Interviewer: What chemical problem does this site pose?

Designer: It is a mostly helical surface where nonpolar side chains lie among acidic and basic ones, so a binder must cover greasy patches while accommodating both kinds of charge. The target is TsaB, a subunit of the tRNA threonylcarbamoyltransferase complex from the Parcubacteria group. All structures and binding effects here are computed, not measured.

Interviewer: The target sequence is: MIMIINTADEAKVFVGLVNDAKLVSAKRFLARHRQAEKLLVAIDKILKQNKVTLSDLTGVAVVTGPGPFTALRIGVVTANTLAWSLQCPVLGIKNDEFTNDRSLAKLVSEKMKHQQRGIVVPFYNKEPNITKKK

The starting nanobody is: QVQLVESGGALVQPGGSLRLSCAASGFTVSTANLRWYRQAPGKEREWVATILRIAGLTAYEDSVKGRFTISRDDARNTVYLQMNSLKPEDTAVYYCAKFNVTDDDDDEVDSWGQGTQVTVSS

With each chain numbered sequentially, not by an antibody scheme, how do they meet?

Designer: The binder's R35 and T50 make polar contacts with target E37, while its N33 and R53 do so with target D44. Binder L52, I54, L57, F99 and V101 cover the nonpolar surface around target L40, V41 and I43.

Interviewer: How does the candidate with A55→L in CDR2 and D106→W and V109→I in CDR3 fare?

Designer: It is superior by the score and becomes the incumbent. Where alanine only grazes target L54 and S85, leucine rests against them, although binder L57 loses target L82. Position 106 still just brushes target K45, and 109 has no lasting contact. Fuller packing at 55 is a plausible cause, but no mutation is isolated.

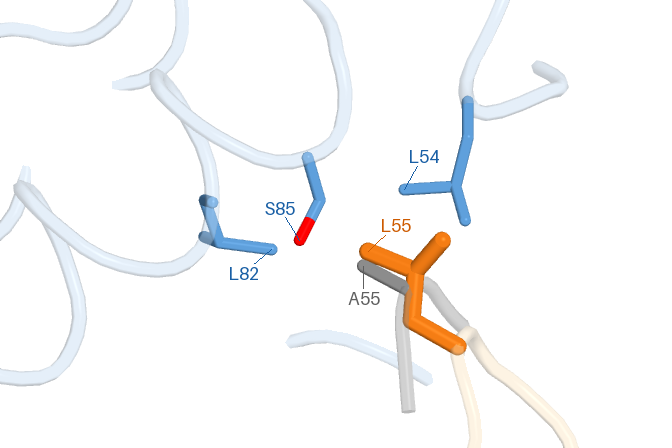
A55→L is shown with target L54, L82 and S85, with the old side chain gray, the new one orange and target residues blue. The close-ups each come from a single predicted structure, whose polar contacts are dashed; the text follows the consensus of the predictions, so the two can differ.

Interviewer: What about F99→Y and D105→S in CDR3?

Designer: Together they are predicted to be very damaging. Either ring lies against target V41, and serine gains a backbone hydrogen bond to target K45, which aspartate hardly reaches. Burying tyrosine's hydroxyl might be costly, but the contacts do not explain the loss.

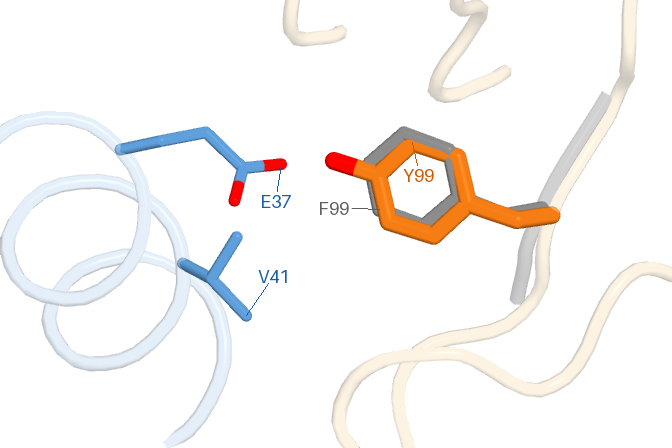
F99→Y is shown with target E37 and V41.

Interviewer: And A59→S in CDR2 with D105→Q in CDR3?

Designer: This candidate is inferior by the score. Serine keeps alanine's contact with target E37 and adds a hydrogen bond to its backbone, while position 105 still skims target K45. The new bond may not repay the cost of taking a hydroxyl out of water.

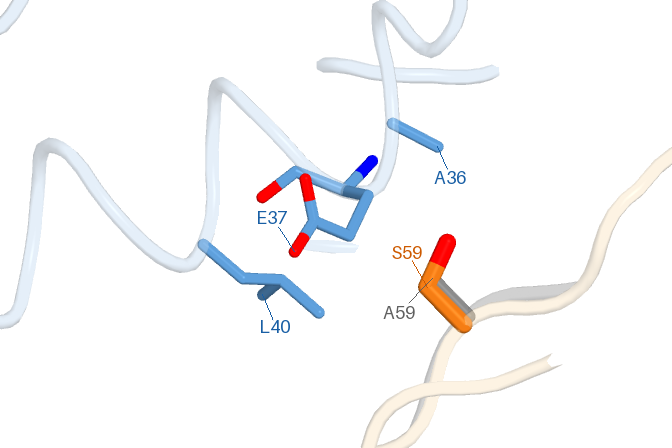
A59→S appears beside target A36, E37 and L40.

Interviewer: What comes of L52→F and L57→V in CDR2?

Designer: They are predicted to be severely harmful. Both leucines lie against target L40. Valine keeps that contact, and phenylalanine extends to target E37 and V41 as well. Touching more need not mean fitting better: the rigid ring may crowd the helix, or the shorter valine may cover it poorly.

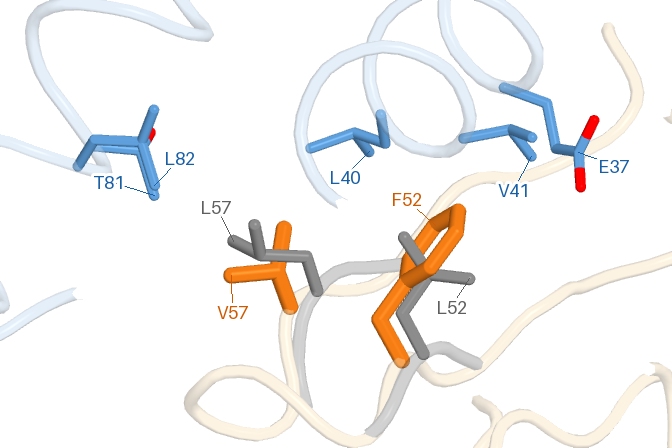
L52→F and L57→V are shown with target E37, L40, V41, T81 and L82.

Interviewer: How about R53→Y in CDR2 and V101→L in CDR3?

Designer: The pair is far inferior by the score. In the incumbent, R53 forms a salt bridge with target D44, despite nearby target K48, and V101 meets target V41 and K45. The candidate cannot be placed reliably, so blaming the lost charge or the added bulk remains inference.

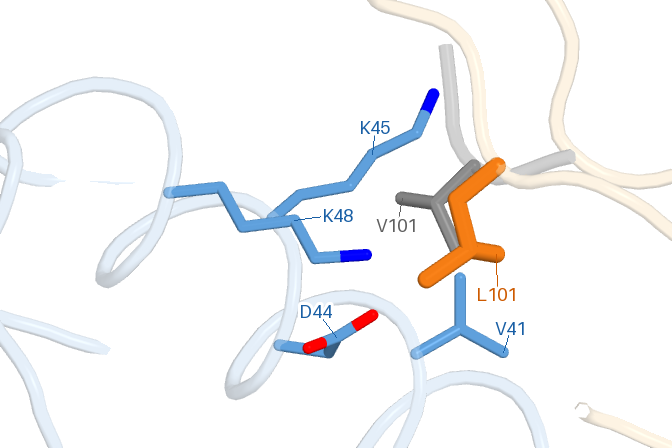
V101→L is shown with target V41, D44, K45 and K48.

Interviewer: What do N100→D and T102→L do in CDR3?

Designer: They are predicted to be advantageous, and both carry forward. Position 100, previously without a stable partner, forms a salt bridge with target K48. Leucine trades threonine's backbone hydrogen bond to target K45 for packing against target K48 and Q49. Binder R53 also settles against target D44 and K48, and binder D103 gains a backbone hydrogen bond to target K45. Lysine offers a charged tip and a greasy stem, and this pair appears to use both.

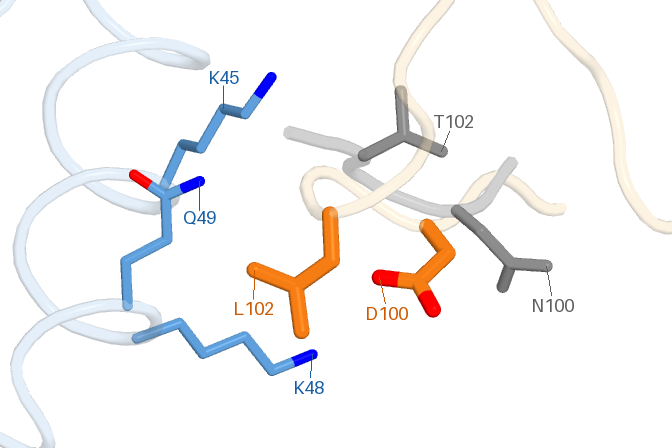
T102→L and N100→D appear with target K45, K48 and Q49.

Interviewer: And R35→Y in CDR1 with F99→W in CDR3?

Designer: These are predicted to be highly damaging, and no trustworthy arrangement emerges. Tyrosine cannot reproduce arginine's salt bridge to target E37, and tryptophan may be too large where phenylalanine meets target V41.

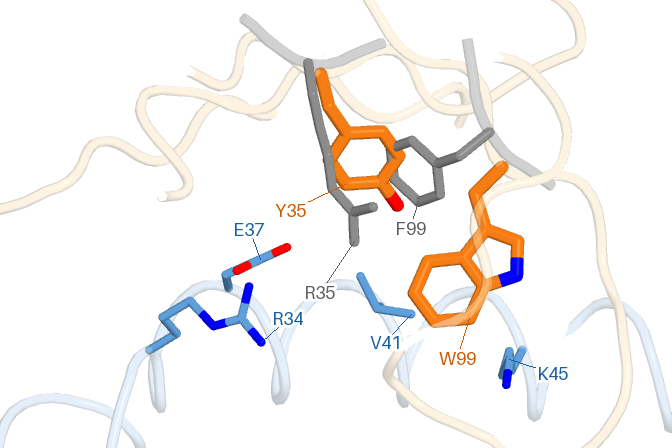
F99→W and R35→Y are shown with target R34, E37, V41 and K45.

Interviewer: What happens with T58→R and A59→K in CDR2, plus L102→Q in CDR3?

Designer: By the score, that candidate is greatly inferior. Its placement is uncertain. In the incumbent, T58 grazes target L40, A59 sits against target E37, and L102 covers target K48 and Q49. Lysine might seem a natural partner for that glutamate, but there may be no room for long charged chains here.

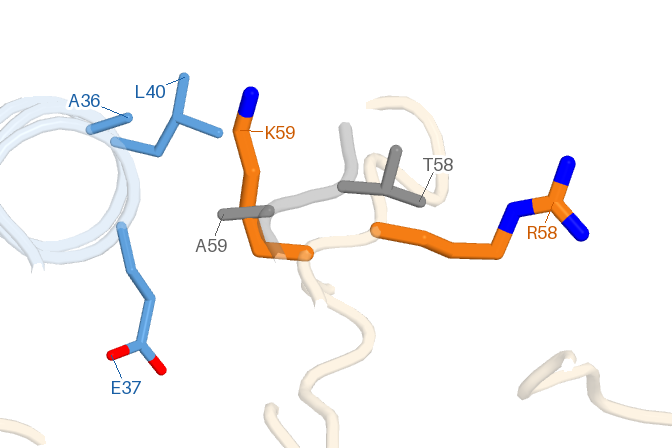
A59→K and T58→R appear with target A36, E37 and L40.

Interviewer: What if L102→T and W106→D restore two starting residues in CDR3?

Designer: The reversal is predicted to be harmful. Threonine regains its backbone bond to target K45 but gives up target K48 and Q49. W106, which in this incumbent lies against target K38 and V41, becomes an aspartate that keeps V41 and forms a salt bridge with K45. Binder R53 and V101 lose their packing against target K48 and V41, respectively. The lost packing seems to outweigh the polar gains.

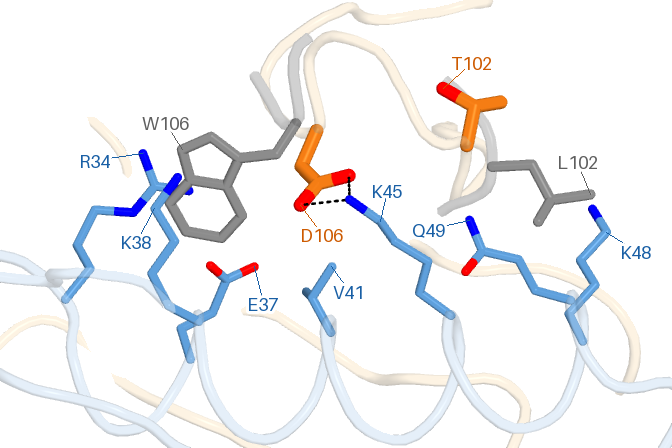
W106→D and L102→T are shown with target R34, E37, K38, V41, K45, K48 and Q49.

Interviewer: How do I54→H and T58→M in CDR2 fare with D107→G in CDR3?

Designer: They are predicted to be strongly damaging. Isoleucine nestles against target I43, D44 and L54, whereas the more polar histidine only brushes the last. Glycine removes a salt bridge to target R34, and position 58 stays marginal. Binder R53 and L102 also lose packing, and new contacts elsewhere, including backbone hydrogen bonds from CDR3, apparently cannot compensate.

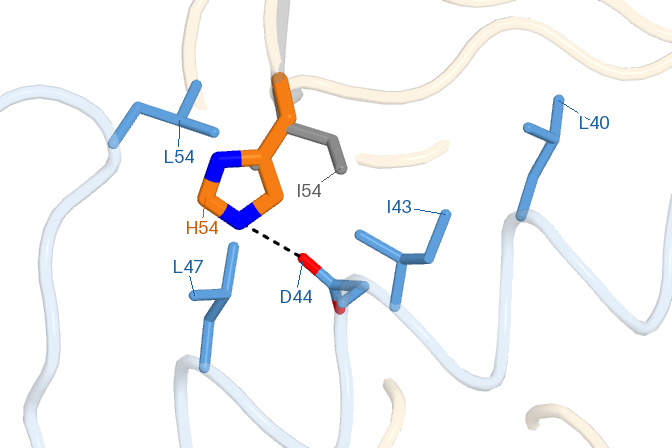
I54→H is shown with target L40, I43, D44, L47 and L54.

Interviewer: What about V101→W, W106→L and D107→Y, all in CDR3?

Designer: This set is much inferior by the score. Tryptophan at 101 reaches target K48 but leaves target V41. Leucine at 106 gives up target K38 and V41, and tyrosine loses the salt bridge to target R34. Binder R53 and L102 lose packing against target K48, perhaps displaced by the large ring.

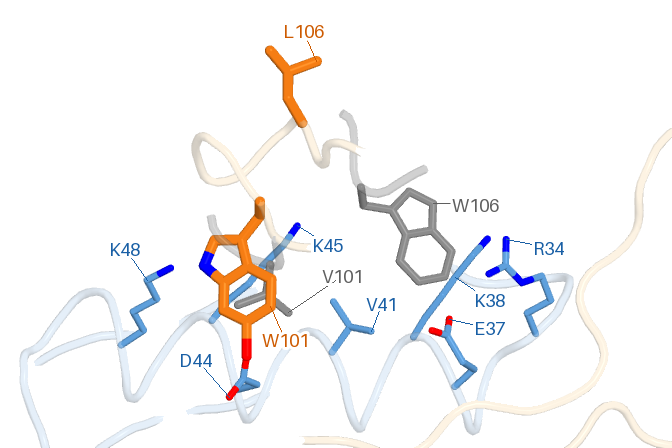
V101→W and W106→L appear with target R34, E37, K38, V41, D44, K45 and K48.

Interviewer: And R35→Y, A59→Y and L102→E, one mutation in each CDR?

Designer: The combination is predicted to be very harmful. Glutamate adds a salt bridge to target K48, and Y59 spreads from target E37 onto A36 and L40. However, Y35 loses the salt bridge to that E37, binder W47 loses its contact there too, and binder N33 no longer hydrogen bonds to target D44. Those established contacts may be worth more than the new ones.

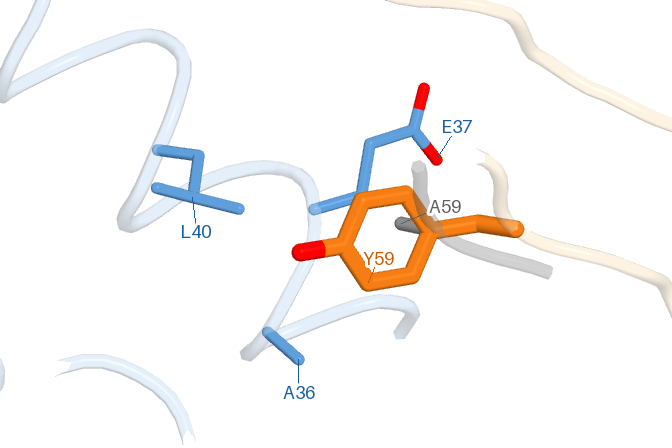
A59→Y is shown with target A36, E37 and L40.

Interviewer: What follows from D103→S and E108→R in CDR3?

Designer: They are predicted to be helpful, making this candidate the incumbent. Serine keeps aspartate's backbone hydrogen bond to target K45, and neither residue at 108 holds a target contact. The contacts leave the gain unexplained, though reduced repulsion within this acidic loop is a possibility.

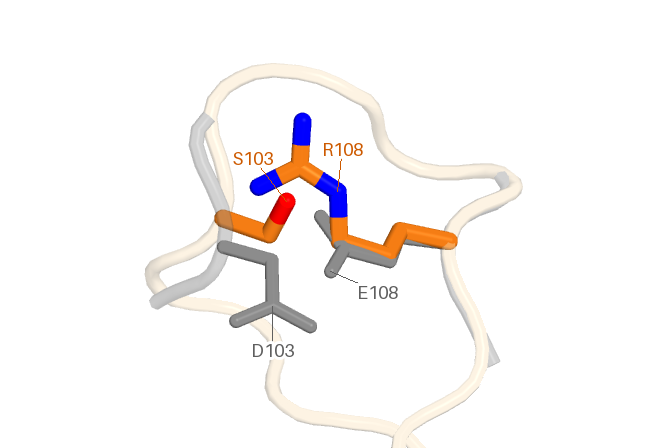
D103→S and E108→R are shown, with no target residue close enough to draw.

Interviewer: How about L52→M in CDR2 with L102→Y in CDR3?

Designer: The pair is predicted to be tolerated, with essentially no change, so the incumbent stays. Methionine keeps leucine's contacts with target L40 and V41 and adds D44, while tyrosine, like leucine, lies along target K48. A flexible nonpolar chain and an aromatic face seem adequate substitutes.

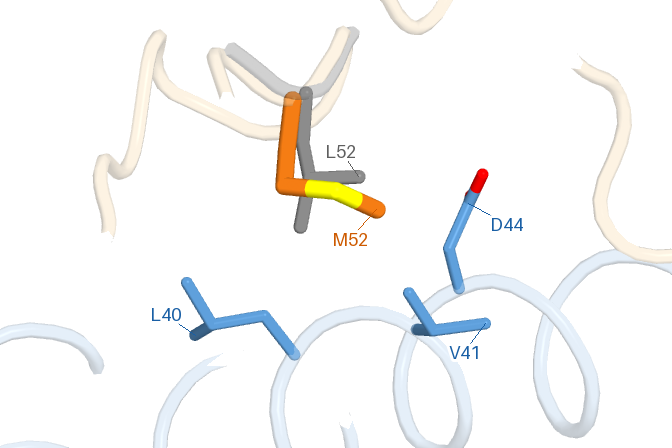
L52→M appears with target L40, V41 and D44.

Interviewer: And A59→V in CDR2 with L102→N in CDR3?

Designer: By the score, the result is inferior. Valine reaches beyond target E37 to A36 and L40, while asparagine only skims target K48, where leucine packs. Crowding at 59 or lost nonpolar surface at 102 could be responsible.

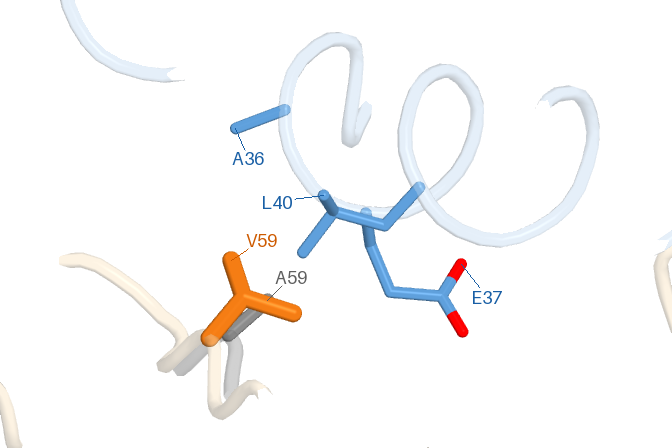
A59→V is shown with target A36, E37 and L40.

Interviewer: What do L52→K and L55→W do in CDR2?

Designer: They are predicted to be severely damaging, leaving no dependable model of the complex. Lysine would bring a charge to where leucine covers target L40 and V41, and tryptophan may overfill the space beside target L54 and S85.

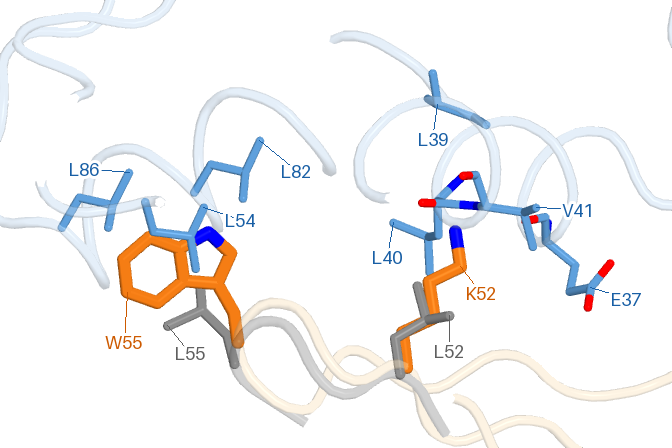
L55→W and L52→K, laid onto the earlier design's pose, are shown with target E37, L39, L40, V41, L54, L82 and L86.

Interviewer: Which design is best overall?

Designer: The incumbent carrying A55→L, N100→D, T102→L, D103→S, D106→W, E108→R and V109→I. It is far superior to the start by the score, and its interface is modelled with confidence. Its sequence is: QVQLVESGGALVQPGGSLRLSCAASGFTVSTANLRWYRQAPGKEREWVATILRILGLTAYEDSVKGRFTISRDDARNTVYLQMNSLKPEDTAVYYCAKFDVLSDDWDRIDSWGQGTQVTVSS

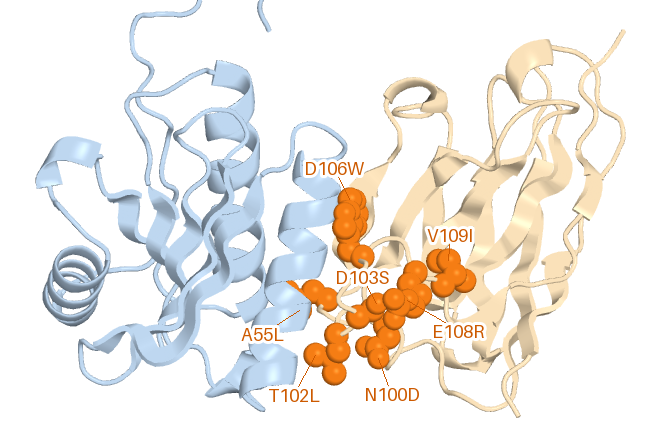
The whole final complex shows the target in pale blue, the binder in pale orange and side chains that differ from the start as orange spheres.

Interviewer: So what does this target want from a binder?

Designer: The mutations come in groups, so preferences at single positions are inferences. The predictions favor arginines at binder 35 and 53 facing target E37 and D44, supported by hydrogen bonds from binder T50 and N33 and packing from framework W47. They also favor aspartate at binder 107 opposite target R34.

For the nonpolar surface, they favor medium aliphatic side chains at binder 52, 54, 55 and 57, with methionine acceptable at 52, plus phenylalanine at 99, valine at 101 and a small alanine at 59. Leucine or tyrosine at binder 102 suits the stem of target K48, and binder W106 ends up against target R34 and K38.

They disfavor bulkier residues at binder 59, 99 and 101, a ring or charge at 52, a polar residue at 54, and giving up the established salt bridges for extra contacts elsewhere.